# Nanobody design against a GspE N-terminal domain-containing protein

The target is a type II secretion system protein GspE N-terminal domain-containing protein from Thermodesulfobacteriota.

Target sequence: MVKDRFGQFLISKGIVNEAAVLKALDFQQQHTFTIGQLALTQHKLTVRQVLTILNTQIVSPKLFGEIAVELGYLTEQDFSDLIDLQKQKKPFLGEILVDMEEITAEQLNSLLIEFKKEMA

Starting nanobody (both chains numbered sequentially): QVQLQESGGGLVQPGGSLRLSCAASGSILSNNLIGWYRQAPGKQREPVAISLNPRLLVYAEPVKGRFTISRDNAQNKVYLQMNSLKPEDTAVYYCWLVDELRQRYSWGQGTQVTVSS

All structures and binding changes here were computed, and none was measured experimentally.

## Step 1: Leu33Tyr

The binder's Leu33, in CDR1, rested against target Leu54. With tyrosine there, predicted binding was stronger. Tyr33 kept that contact, lay against target Thr34, and hydrogen-bonded to Thr34 and the Gly36 backbone. A ring tipped with a hydroxyl probably suited this partly greasy, partly polar site. This design became the parent, the running best on which later edits were made.

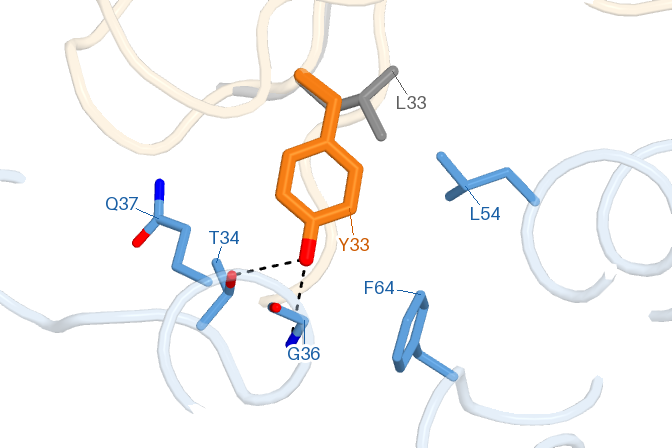
Leu33Tyr, with the old side chain gray, the new one orange, and target residues including Thr34, Gly36 and Leu54 blue. Each close-up shows one of several predicted models, with close polar atoms joined by dashes; the discussion ignores those that don't recur across predictions.

## Step 2: Tyr59Thr

In CDR2, Tyr59 only grazed target Val47 and Leu51. Predicted binding was essentially unchanged, and the parent stayed. Threonine was just as peripheral, suggesting that the ring had contributed little.

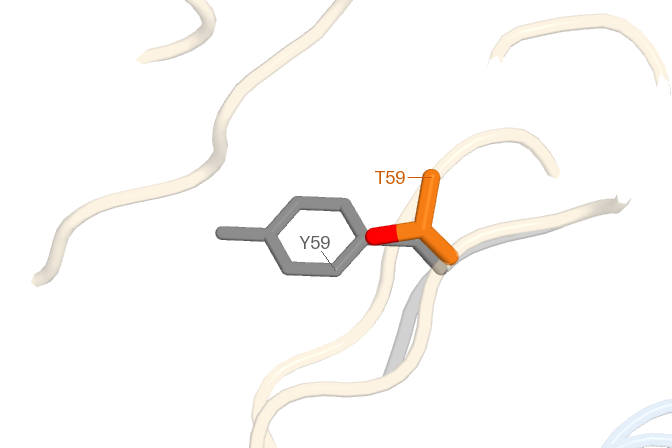
Tyr59Thr, with no target residue near enough to draw.

## Step 3: Tyr33Ile + Leu101Phe

Tyr33 bridged target Thr34, Gly36 and Leu54, while CDR3's Leu101 lay against target Gln29, Thr32 and Thr34. The pair weakened predicted binding. Phe101 added target Gln86 to its contacts, but Ile33 retained only Leu54. The lost hydrogen bonds may have outweighed the extra packing.

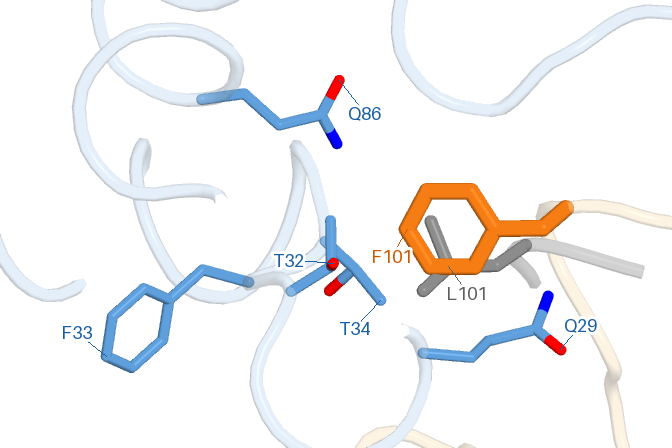
Leu101Phe beside target Gln29, Thr32, Phe33, Thr34 and Gln86.

## Step 4: Tyr33Trp

Tryptophan replaced the tyrosine that hydrogen-bonded to target Thr34 and Gly36. Predicted binding was reduced. Trp33 still bonded to Thr34 and reached target Phe64, but lost the Gly36 bond, while binder Leu52 lost its hold on target Gln37 and Val50. The larger ring may have crowded its neighbors.

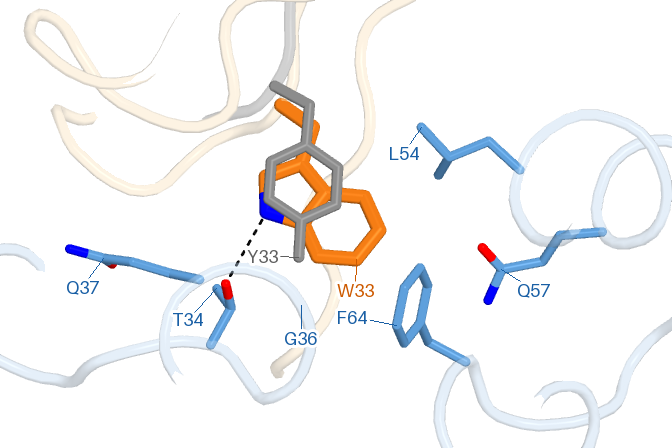
Tyr33Trp among target Thr34, Gly36, Leu54 and Phe64.

## Step 5: Asn31Tyr + Glu100Thr

CDR1's Asn31 hydrogen-bonded to the backbone of target Gln29 and Thr32, and CDR3's Glu100 to target Gln57 and the Phe64 backbone. Predicted binding fell sharply, and the variant could not be placed reliably. Removing two polar anchors at once was a plausible cause, though their shares could not be separated.

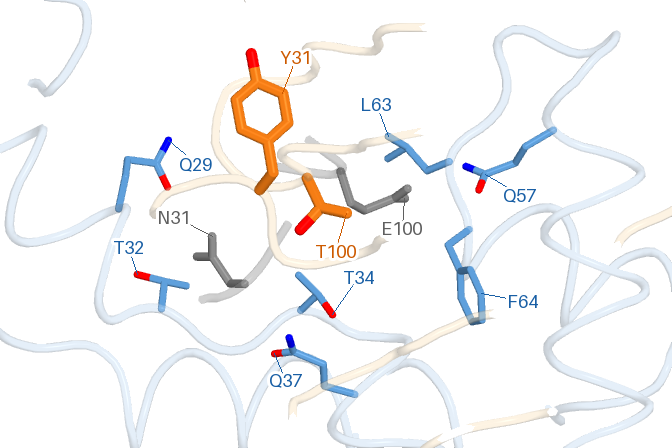
Asn31Tyr + Glu100Thr overlaid on the parent's pose, near target Gln29, Thr32, Gln57 and Phe64.

## Step 6: Tyr33Ile

This time only Tyr33, with its bonds to target Thr34 and Gly36, was changed. Predicted binding was much weaker. Isoleucine touched Leu54 alone, having no polar group to replace the hydroxyl. The milder loss in step 3 suggested that Phe101 had partly compensated there.

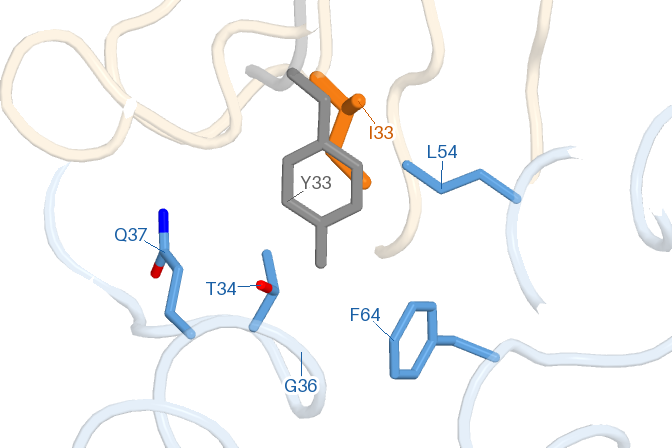
Tyr33Ile near target Thr34, Gly36 and Leu54.

## Step 7: Gln103Asn

Gln103 in CDR3 leaned on target Leu63. Shortening it left predicted binding about the same, so the parent was retained. Asn103 still reached Leu63, and binder Glu100 traded its bond to target Gln57 for one to the Ile35 backbone, apparently an even exchange.

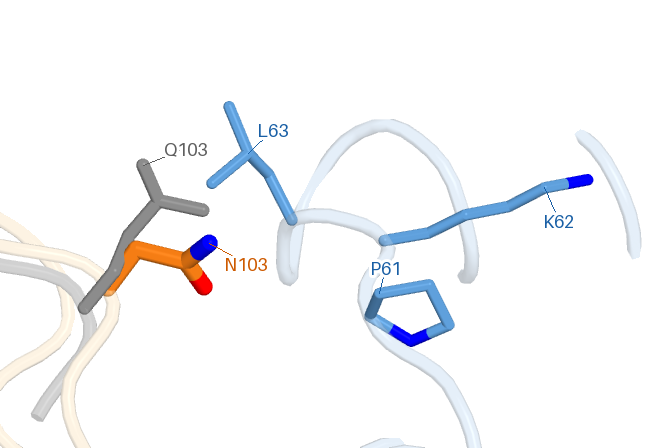
Gln103Asn beside target Pro61, Lys62 and Leu63.

## Step 8: Asn31Gln + Tyr33Leu

Between them, these CDR1 residues hydrogen-bonded to target Gln29, Thr32, Thr34 and Gly36. The result was far weaker predicted binding, with no dependable binding arrangement. Leucine gave up the advantage of step 1, and the longer glutamine may have overshot asparagine's backbone partners.

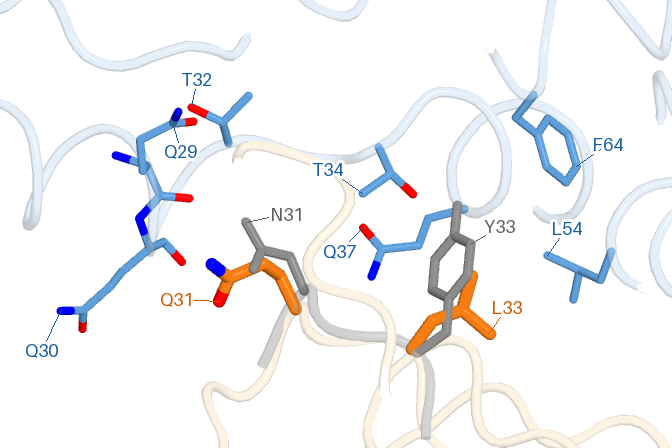
Asn31Gln + Tyr33Leu overlaid on the parent's pose, near target Gln29, Thr32, Thr34 and Leu54.

## Step 9: Ser30Gly + Arg102Met

CDR1's Ser30 brushed target Gln30 and Gln37, while CDR3's Arg102 formed a salt bridge with target Asp26 and lay against Gln29. Predicted binding was greatly reduced. Met102 kept only the Gln29 contact, and binder Leu29 lost target Gln30. Either the missing charge or a glycine-loosened loop could have contributed.

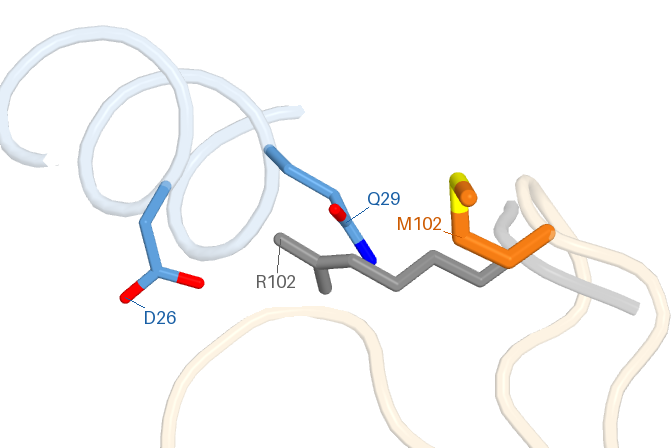
Arg102Met beside target Asp26 and Gln29.

## Step 10: Leu29Arg + Ile50Pro

Leu29 in CDR1 touched target Gln30, and Ile50 in CDR2 touched target Leu51 and Leu54. Predicted binding held roughly level, and neither edit was kept. The binder shifted, with Arg29 gaining a salt bridge to target Asp26 while Pro50 lost Leu54 and framework Tyr37 lost target Ile58. Gains and losses may have canceled.

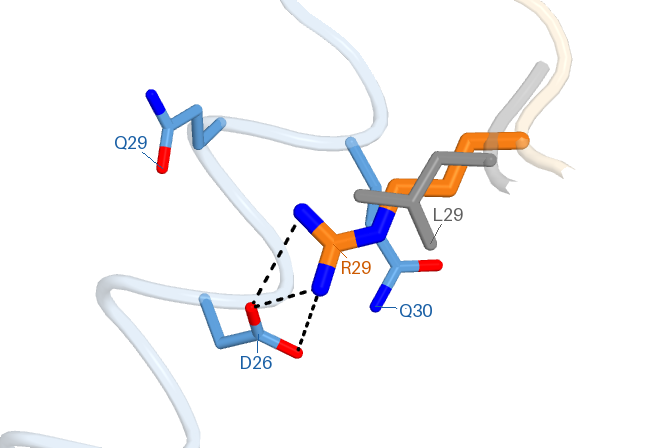
Leu29Arg beside target Asp26, Gln29 and Gln30.

## Step 11: Tyr33Arg

Arginine took the place of the ring spanning target Thr34, Gly36 and Leu54. Predicted binding weakened. Arg33 kept Leu54 and hydrogen-bonded to target Gln57, but abandoned Thr34 and Gly36. A flexible, charged chain seemed a poor substitute for tyrosine's rigidly placed hydroxyl.

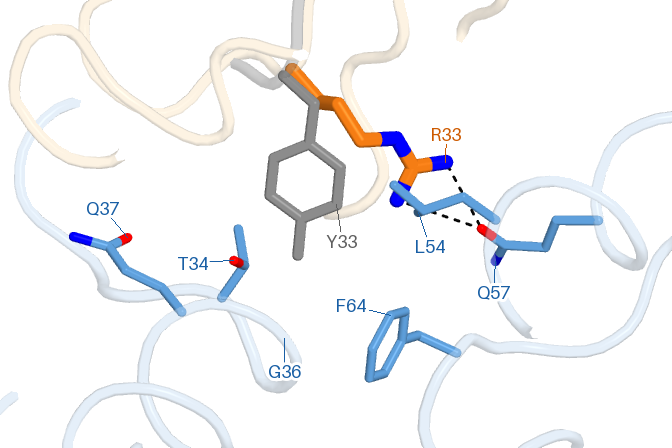
Tyr33Arg among target Thr34, Gly36, Leu54 and Gln57.

## Step 12: Asn31Glu + Leu101Phe

Asn31 bonded to the backbone of target Gln29 and Thr32, and Leu101 covered those residues and Thr34. Together the edits reduced predicted binding. Phe101 matched leucine's contacts, whereas Glu31 merely rested on Gln29. Glutamate cannot donate hydrogen bonds to backbone carbonyls, making it the likelier cause.

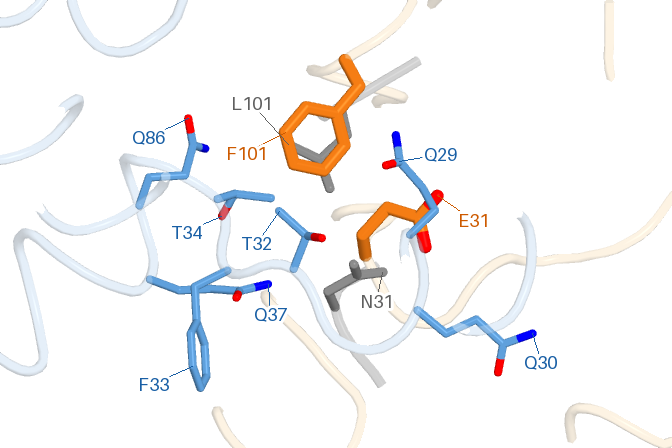
Asn31Glu + Leu101Phe near target Gln29, Thr32 and Thr34.

## Step 13: Tyr33Trp + Leu52Phe

Tyr33 bonded to target Thr34 and Gly36. CDR2's Leu52 touched target Val50 and bonded through its backbone to Gln37. Predicted binding dropped steeply. Trp33 behaved as in step 4, and Phe52 added contacts with target Leu40 and Leu54. Since tryptophan alone had cost less, Phe52 probably deepened the loss, perhaps by crowding a second large ring against Leu54.

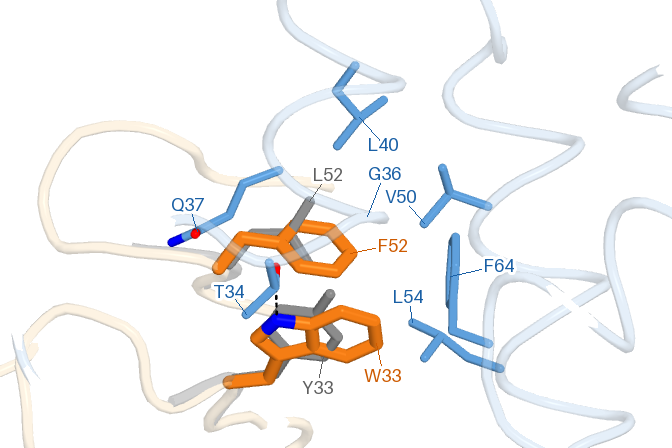
Tyr33Trp + Leu52Phe among target Thr34, Leu40, Val50 and Leu54.

## Step 14: Leu52Thr + Leu101Ser

One leucine met target Gln37 and Val50, the other target Gln29, Thr32 and Thr34. With both replaced, predicted binding was much reduced. The binder moved, Thr52 bonded to Gln37 but lost Val50, and Ser101 scarcely reached the target. Small polar side chains apparently could not replace the lost nonpolar surface.

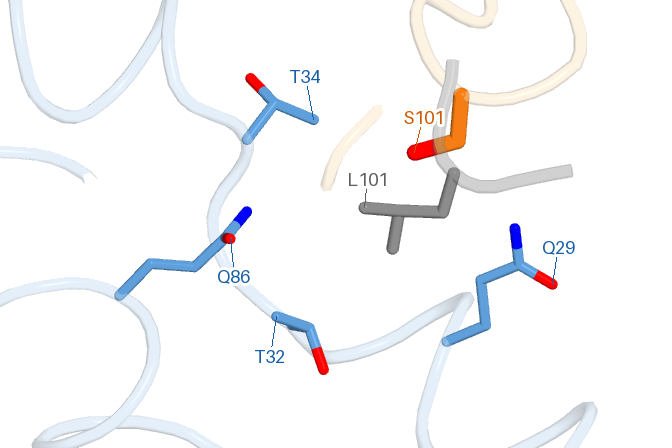
Leu101Ser near target Gln29, Thr32 and Thr34.

## Step 15: Asn53Ser + Leu101Phe

CDR2's Asn53 only skimmed target Gln37, while Leu101 lay on target Gln29, Thr32 and Thr34. Predicted binding improved, and both edits entered the parent. Ser53 remained marginal, while Phe101 extended to target Phe33 and Gln86. The broader ring plausibly covered this patch better, although neither edit was tried alone.

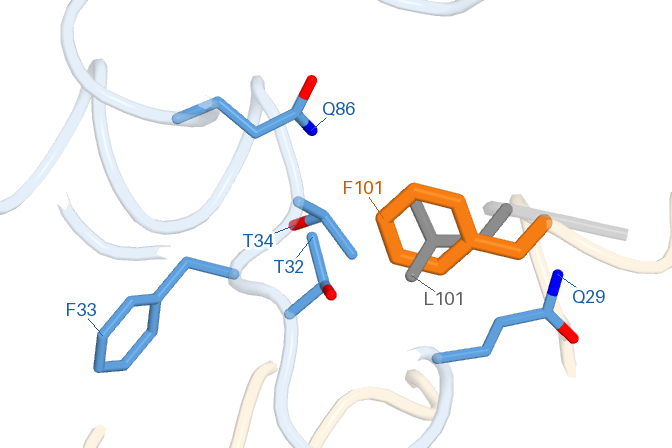
Leu101Phe against target Gln29, Thr32, Phe33, Thr34 and Gln86.

## Step 16: Phe101Asn

Phe101 now spanned target Gln29, Thr32, Phe33, Thr34 and Gln86. Asparagine made predicted binding far weaker. It left that patch and only grazed target Leu63, while binder Asn31 lost both backbone bonds. Bulk at position 101 thus seemed to help seat CDR1 as well.

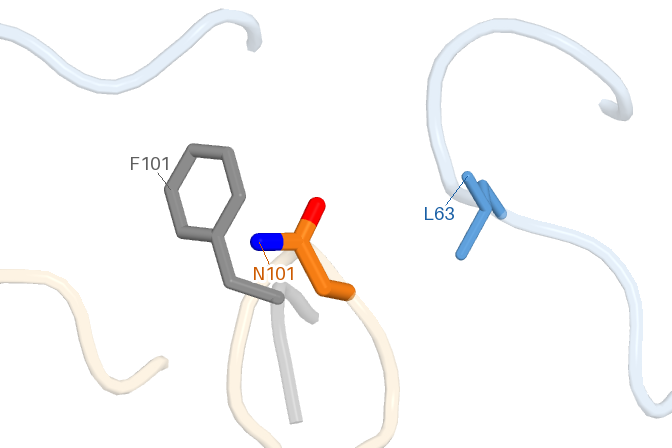
Phe101Asn near target Leu63, with the parent overlaid on the new pose.

## Step 17: Val98Arg + Tyr105Gln

In CDR3, Val98 had no consistent target contact, and Tyr105 rested on target Gln57. The pair gave stronger predicted binding and was carried forward. Arg98 lay along Gln57 and hydrogen-bonded to it, while Gln105 touched target Ile58 and bonded to its backbone. Long polar side chains appeared to suit this helix end, though the credit could not be divided.

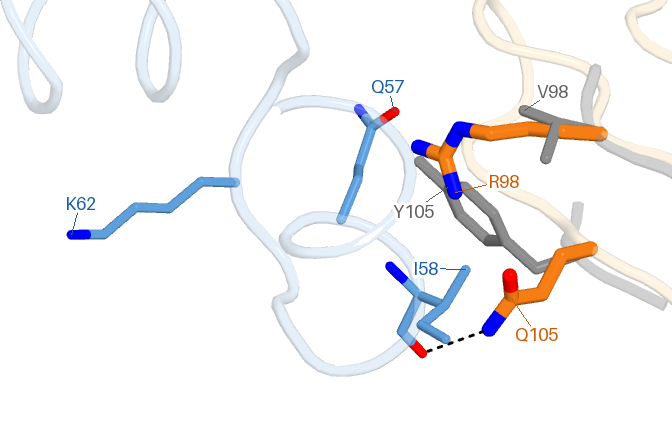
Val98Arg + Tyr105Gln beside target Gln57, Ile58 and Lys62.

## Step 18: Asn31Gly + Glu100Asp

Asn31 still bonded to the backbone of target Gln29 and Thr32, and Glu100 to target Gln57 and the Phe64 backbone. Predicted binding was reduced. Both replacements made only faint contact, probably being too short to reach those partners. Binder Arg98 also lost its Gln57 bond, and Arg102 its salt bridge.

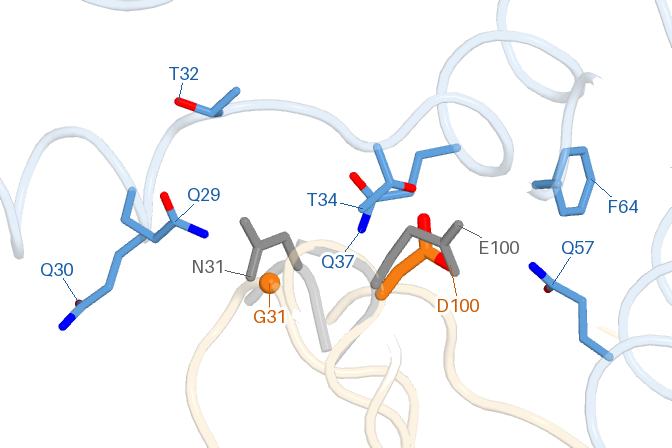
Asn31Gly + Glu100Asp near target Gln29, Thr32, Gln57 and Phe64.

## Step 19: Arg102Ile

Arg102 formed the salt bridge with target Asp26. Swapping it made no appreciable difference to predicted binding, and the parent stood. Ile102 only brushed target Gln29, so the bridge appeared dispensable. That cast suspicion on Ser30Gly in step 9, although both the parent and the replacement at 102 differed there.

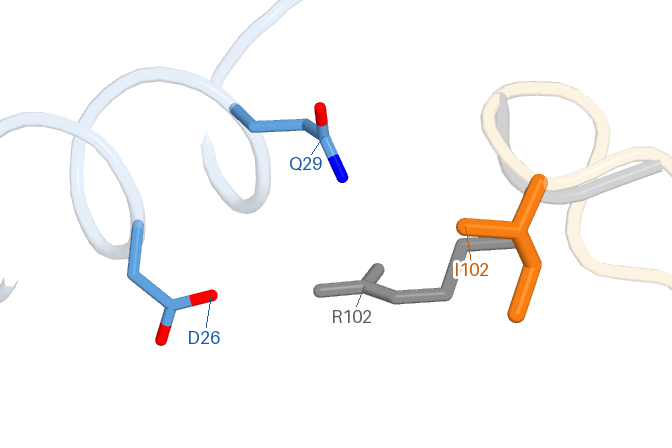
Arg102Ile near target Asp26 and Gln29.

## The best design and what the target favors

The best design came from step 17 and carried Leu33Tyr + Asn53Ser + Val98Arg + Leu101Phe + Tyr105Gln. Its interface was modelled with confidence, and its predicted binding was far stronger than the starting nanobody's.

Final sequence: QVQLQESGGGLVQPGGSLRLSCAASGSILSNNYIGWYRQAPGKQREPVAISLSPRLLVYAEPVKGRFTISRDNAQNKVYLQMNSLKPEDTAVYYCWLRDEFRQRQSWGQGTQVTVSS

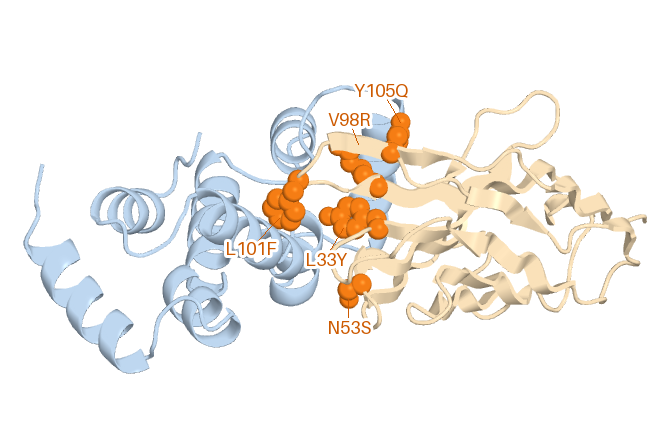
The final complex, with the target pale blue, the binder pale orange, and side chains that differ from the start as orange spheres.

The predictions favored tyrosine at binder position 33, combining packing on target Leu54 with hydrogen bonds to Thr34 and Gly36. Leucine, isoleucine, tryptophan and arginine all fared worse. Position 101 called for a large hydrophobic side chain, such as phenylalanine, over target Gln29 and Thr32 to Thr34.

Around these, the predictions favored Asn31 facing the target backbone, a medium-sized hydrophobe at 52, and long polar residues at 98, 100 and 105 near target Gln57, Ile58 and Phe64, though all this evidence came from paired edits. Binder Tyr37, Pro47, Trp96 and Trp107 covered the target helix from Leu51 to Ile58 but were never varied. Positions 59, 102 and 103 each tolerated an edit made alone.

The main things to avoid were small polar residues at 101, extra bulk at 33 and 52, and trading away the hydrogen bonds of 31 and 33. More contacts or an added salt bridge did not reliably improve predicted binding.